# Shaping an antibody against a DUF370 domain protein

Let's begin with a phenylalanine. It sits in a loop of our target, a DUF370 domain-containing protein from Bacillales, and it is an aromatic, oily residue in a site rich in lysines and acids.

Here is the target: MYVHLGEDTLVRAIEIIAILDKETVKSSQYMQELLEKKDKDIIPLTKGTFKSIVITENAVYYSPLASGTLKKRSTKPVLQEL

And here is our starting binder, an antibody Fv: VH: QVQLQQSGPELVRPGASVKMSCKASGYSSNKRTIHWVKQRPGQALEWIGMIIAYNGKATLNQKFRGKATLNVDKSSNTAYMQLSSLTSEDSAVYYCARGPTGFSYWGQGTTLTVSS VL: DIQMTQSPASLSASVGETVTITCRASENILFMLTWYQQKQGKSPQLLVYNAARLAEGVPSRFSGSGSGTQFSLKINSLQPEDFGGYFCQHLVSEDRTFGGGTKLEVK

Numbering is sequential along each chain, rather than by an antibody scheme. Binder residues are labelled heavy or light, and our phenylalanine is the target's Phe50. Every structure here is computed, and every effect on binding is a judgement from a predicted interface, not a measurement. We compare each mutant with the best design so far, which we call the template.

## 1. Light Val92Lys

The model suggests that light Val92Lys leaves affinity for the target far lower than before. In the template, this CDR-L3 valine rests against the target's Phe50 and Tyr62. The mutant has no reliable pose, so we cannot say where the lysine goes. Plausibly, a long, charged side chain is a poor partner for these aromatic rings. We keep the valine.

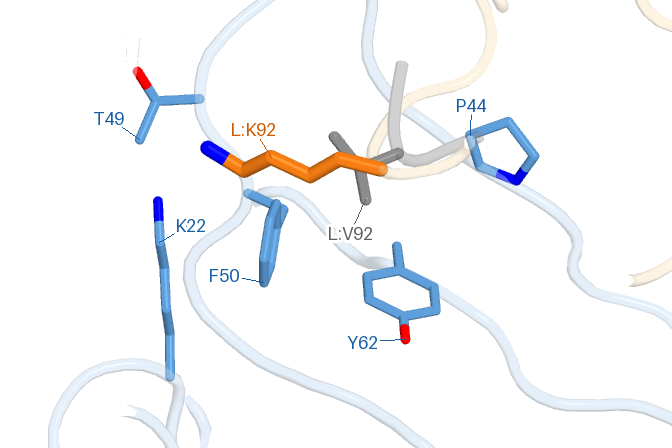
Light Val92Lys is overlaid on the template's pose near the target's Phe50 and Tyr62, with the old side chain gray, the new one orange and target residues blue. The close-ups each come from a single predicted structure, whose polar contacts are dashed; the text counts only contacts that most of the models share.

## 2. Light Asn28Lys and Val92Thr

Carrying light Asn28Lys and Val92Thr, the binder is predicted to bind far worse than the template, and the model cannot place it with confidence. Light Asn28, in CDR-L1, normally lies against the target's Lys26, so a lysine could bring like charges together. Threonine keeps the shape of light Val92 but offers a hydroxyl to the aromatic patch. This mutant alone cannot separate those explanations, and we retain neither substitution.

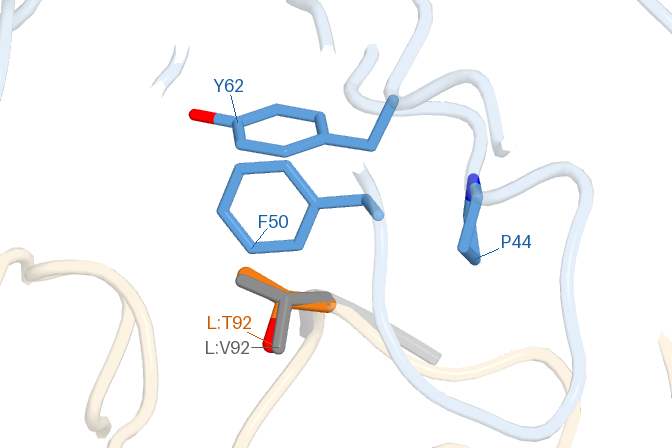
Light Val92Thr is overlaid on the template's pose beside the target's Pro44, Phe50 and Tyr62.

## 3. Light Ser93Asn

Set light Ser93Asn against the template, and predicted binding is weaker. The CDR-L3 serine touches the target's Lys47. Asparagine keeps that contact, reaches Thr46, and hydrogen-bonds to the Lys47 backbone. That looks like an improvement, so the contacts do not explain the loss. Notice that an extra hydrogen bond guarantees nothing. The serine stays.

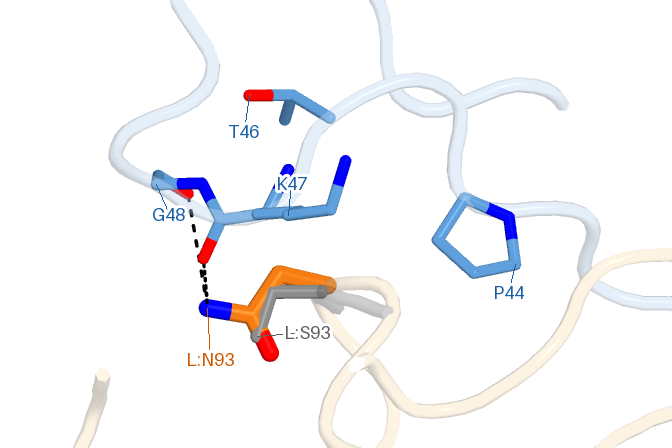
Light Ser93Asn is shown with the target's Thr46, Lys47 and Gly48.

## 4. Light Leu30Pro and Asp95Leu

In the mutant with light Leu30Pro and Asp95Leu, the predicted interaction is greatly weakened, and no dependable pose emerges. Light Leu30, in CDR-L1, packs against the target's Lys26 and Phe50; proline would shorten its reach and constrain the loop. Light Asp95, in CDR-L3, only grazes the target's Lys47, but leucine removes a negative charge near that lysine. Either could matter, and we leave both behind.

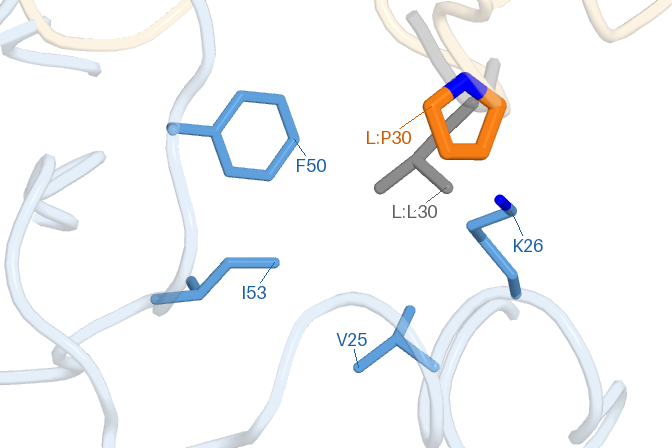
Light Leu30Pro is overlaid on the template's pose near the target's Val25, Lys26 and Phe50.

## 5. Light Arg53Phe

When you put light Arg53Phe into the binder, predicted affinity falls sharply. This CDR-L2 arginine lies against Glu36, on a target helix, and forms a salt bridge with it. The mutant's pose is too uncertain to read, but phenylalanine cannot pair with a carboxylate that way. Losing the charge partner is the likely cost, and we keep the arginine.

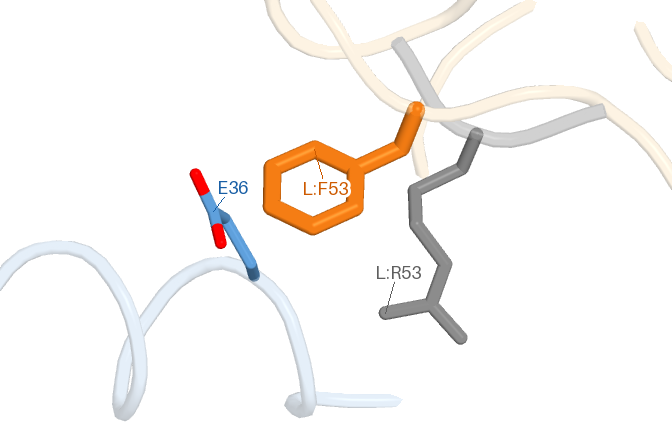
Light Arg53Phe is shown with the target's Glu36.

## 6. Light Asn28Lys

With light Asn28Lys alone, binding is expected to decrease greatly relative to the template. Again we get no trustworthy pose. Replacing a neutral neighbor of the target's Lys26 with another lysine suggests charge repulsion. This substitution is enough to account for mutant 2, which therefore tells us little about threonine at light 92. The template is unchanged.

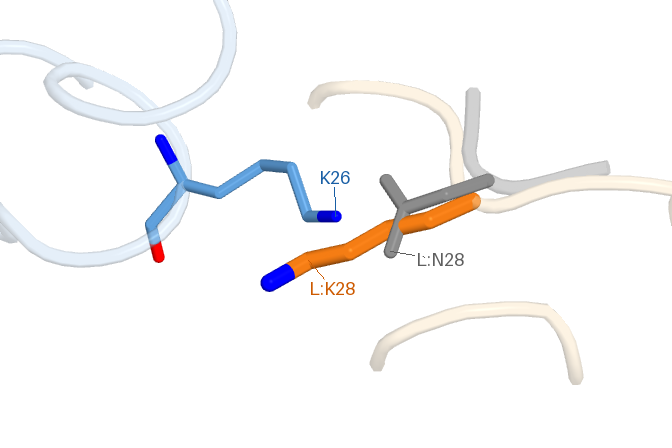
Light Asn28Lys is overlaid on the template's pose beside the target's Lys26.

## 7. Heavy Pro100Gly

The model suggests that heavy Pro100Gly leaves affinity higher than before. The CDR-H3 proline packs against the target's Asp39 and Lys40, whereas glycine only brushes the stretch from Asp39 to Ile42.

Now look at the neighbors. Heavy Arg32 gains a salt bridge to the target's Asp39, and heavy Thr101 gains hydrogen bonds to the same residue, although light Leu91 loses its contact with the target's Ile42. We can infer that a smaller, more flexible residue lets these polar groups settle against the acidic loop. This mutant becomes the template.

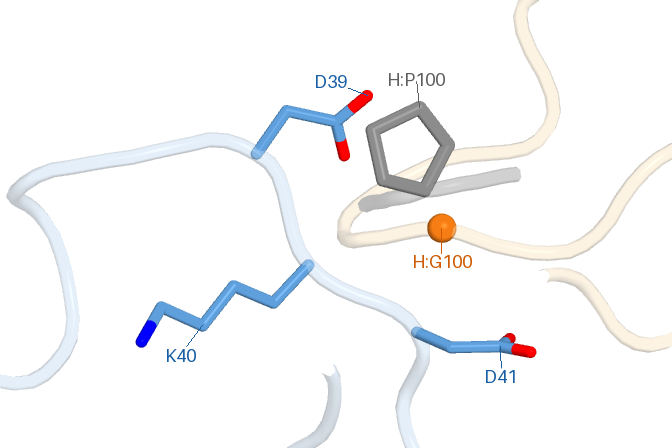
Heavy Pro100Gly is shown with the target's Asp39, Lys40 and Asp41.

## 8. Heavy Thr33Lys and light Ser93Val

Carrying heavy Thr33Lys and light Ser93Val, the binder is predicted to bind far worse than the template. Heavy Thr33, in CDR-H1, hydrogen-bonds to the target's Asp41 through both backbone and side chain. Lysine offers a complementary charge but may be too long for that close arrangement. Meanwhile, valine puts a branched, nonpolar group where light Ser93 meets the target's Lys47. The model finds no convincing pose, and we cannot divide the blame. Both substitutions are dropped.

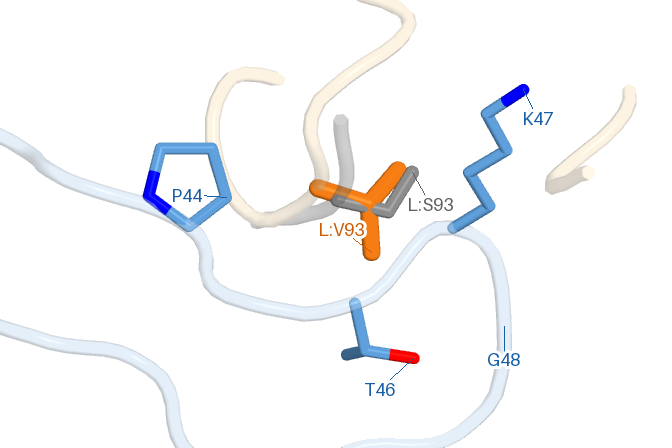
Light Ser93Val is shown with the target's Thr46, Lys47 and Gly48.

## 9. Light Phe31Trp

Compare light Phe31Trp with the template, and modelled binding is weaker. The CDR-L1 phenylalanine lies on the target's helical residues Gln32, Leu35 and Glu36. Tryptophan keeps them all and reaches Val25 too. Perhaps the larger ring fits less comfortably, but the contacts themselves show no cause. We stay with phenylalanine.

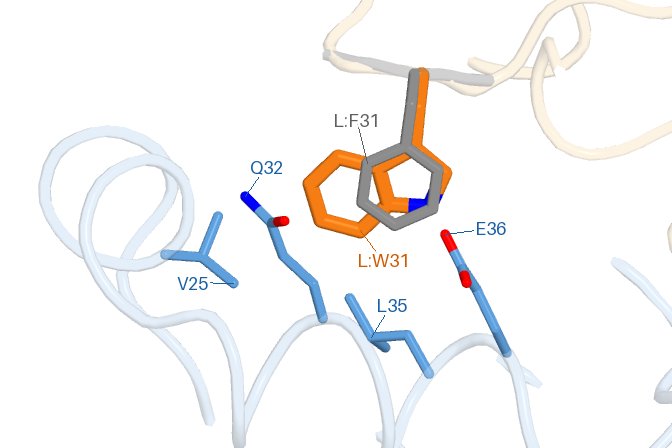
Light Phe31Trp is shown with the target's Val25, Gln32, Leu35 and Glu36.

## 10. Heavy Lys57Arg and Thr59Ile

In the mutant with heavy Lys57Arg and Thr59Ile, the predicted interaction is strengthened. Both positions are in CDR-H2. Arginine repeats the lysine's hydrogen bonds to the target's Thr9 and Glu7 backbone. Heavy Thr59 has no steady contact, while isoleucine lightly touches the target's Ile43 and Pro44, a nonpolar surface that should suit it. Light Leu91 also recovers its contact with the target's Ile42. We cannot credit either substitution from this comparison, and both enter the template.

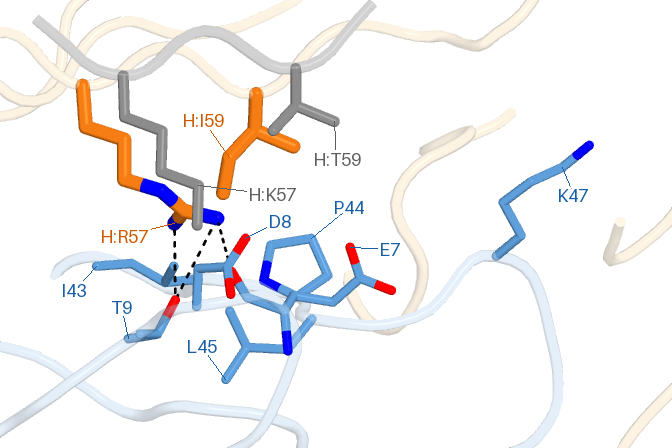
Heavy Lys57Arg and Thr59Ile are shown with the target's Glu7, Thr9, Ile43 and Pro44.

## 11. Light Val92Gly and Glu94Thr

When you put light Val92Gly and Glu94Thr into the binder, predicted affinity falls. Glycine only skims the target's Phe50 and Tyr62, where valine sat firmly. Light Glu94, also in CDR-L3, lies along the target's Pro44 to Lys47, unfavorably close to the like charge of Glu7. Threonine removes that charge, keeps the backbone pairing with Thr46, and adds hydrogen bonds to the Thr46 and Lys47 backbones. The substitutions may pull in opposite directions, but we see only their combined effect. The template stands.

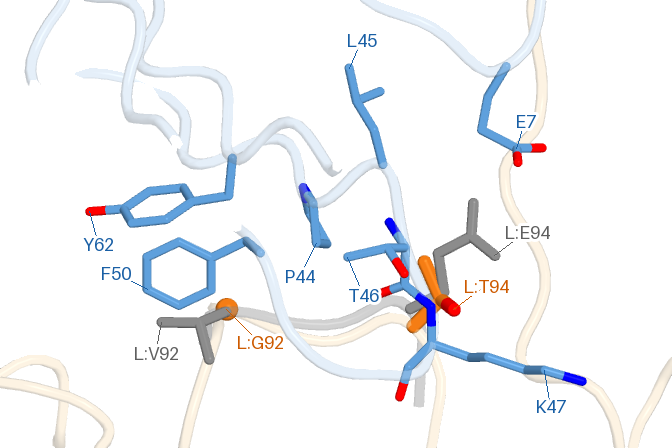
Light Val92Gly and Glu94Thr are shown with the target's Glu7, Thr46, Lys47, Phe50 and Tyr62.

## 12. Heavy Thr101Val

With heavy Thr101Val, binding is expected to stay about level with the template. This CDR-H3 residue gives up its hydrogen bonds to the target's Asp39, keeps its backbone pairing with Lys40, and now packs against Ile42. Elsewhere, heavy Tyr54 gains a hydrogen bond to the target's Tyr61, and light Glu94 loses touch with Pro44. The gains and losses seem to balance, and we keep the threonine.

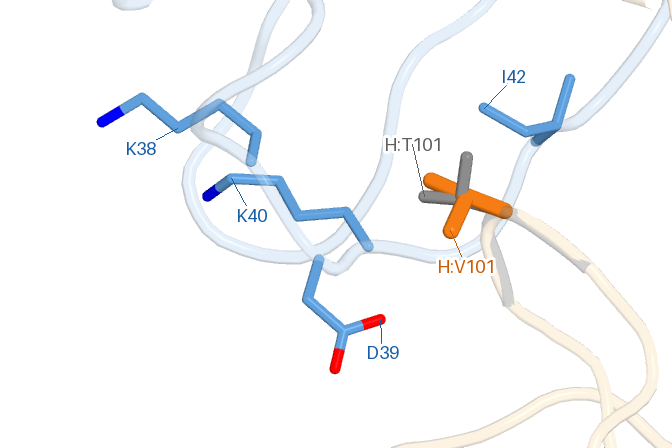
Heavy Thr101Val is shown with the target's Asp39, Lys40 and Ile42.

## 13. Light Glu94Thr

The model suggests that light Glu94Thr alone leaves affinity higher than before. Threonine still packs on the target's Pro44 and Thr46 and pairs with the Thr46 backbone. It adds a hydrogen bond to the Lys47 backbone and removes the negative charge near Glu7, both plausible sources of the gain. Elsewhere, heavy Met50 picks up the target's Ile43 and light Met32 picks up Leu35, while heavy Arg57 trades its bond to Thr9 for contact with Asp8.

Think back to mutant 11: its loss now points to the glycine at light 92. We carry light Thr94 forward.

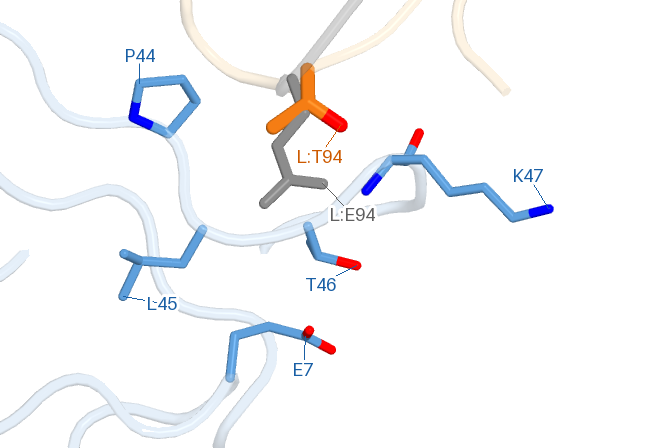
Light Glu94Thr is shown with the target's Glu7, Pro44, Thr46 and Lys47.

## 14. Light Val92Ile

Carrying light Val92Ile, the binder is predicted to bind worse than the template. Isoleucine meets the same target rings, Phe50 and Tyr62, but CDR-L1 loses contacts. Light Glu27 and Asn28 give up hydrogen bonds to the target's Thr49 and Lys22, and light Leu30 comes off Phe50. New contacts, including a salt bridge from light Asp1 to the target's Lys47, apparently do not compensate. The extra carbon may nudge the neighboring loop aside, and we keep valine.

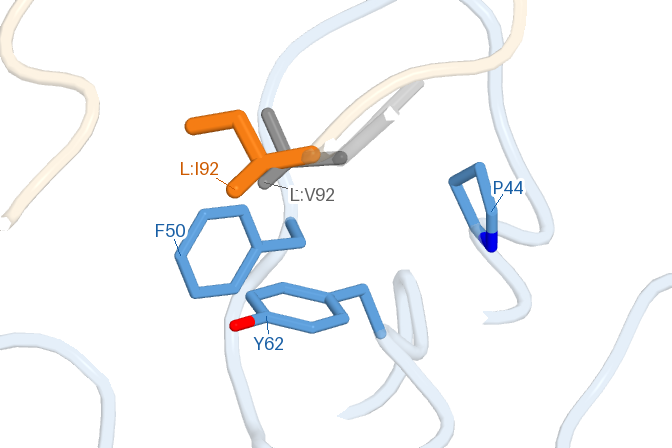
Light Val92Ile is shown with the target's Pro44, Phe50 and Tyr62.

## 15. Heavy Arg57Lys

Set heavy Arg57Lys against the template, and predicted binding is about equivalent. Arginine hydrogen-bonds to the target's Glu7 backbone and rests on Asp8; lysine bonds to the Asp8 backbone instead. Either positive residue seems to suit this acidic loop. That suggests heavy Thr59Ile supplied the gain in mutant 10, though the background has changed since. Arginine stays.

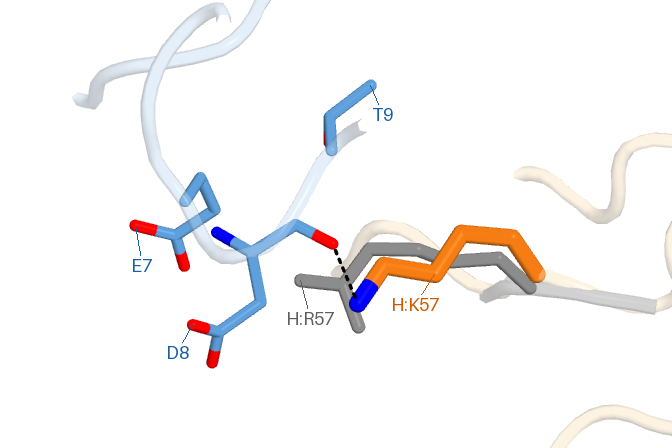
Heavy Arg57Lys is shown with the target's Glu7, Asp8 and Thr9.

## What this target wants

Our best design is mutant 13, carrying heavy Lys57Arg, Thr59Ile and Pro100Gly with light Glu94Thr. Its interface is modelled with confidence, and it is predicted to bind far better than the start.

Here is its sequence: VH: QVQLQQSGPELVRPGASVKMSCKASGYSSNKRTIHWVKQRPGQALEWIGMIIAYNGRAILNQKFRGKATLNVDKSSNTAYMQLSSLTSEDSAVYYCARGGTGFSYWGQGTTLTVSS VL: DIQMTQSPASLSASVGETVTITCRASENILFMLTWYQQKQGKSPQLLVYNAARLAEGVPSRFSGSGSGTQFSLKINSLQPEDFGGYFCQHLVSTDRTFGGGTKLEVK

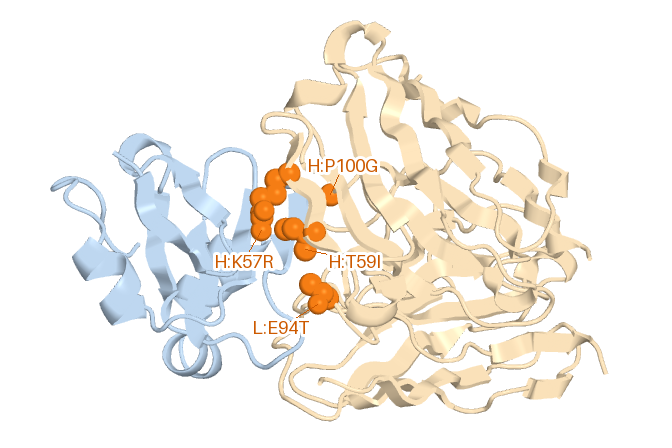
The final complex shows the target in pale blue, the binder in pale orange, and the side chains that differ from the start as orange spheres.

So we return to the target's Phe50. Against it and Tyr62, the predictions favor a closely sized hydrophobic residue, valine at light 92, with light Leu30 alongside. Along the target's helices, they favor phenylalanine over tryptophan at light 31, and arginine at light 53 to pair with Glu36. At the target's Thr46 and Lys47, they favor small polar residues, light Ser93 and Thr94.

On the heavy chain, the favored design meets the target's Asp39 and Asp41 with Arg32 and Thr33, apparently helped by glycine at 100. Heavy Met50, Ile52 and, more lightly, Ile59 cover the target's Ile43. Heavy 57 accepts arginine or lysine, and heavy 101 accepts threonine or valine.

The predictions steer us away from a positive charge beside the target's Lys26, a negative charge near its Glu7, and extra bulk at light 31, 92 or 93, even when it adds contacts.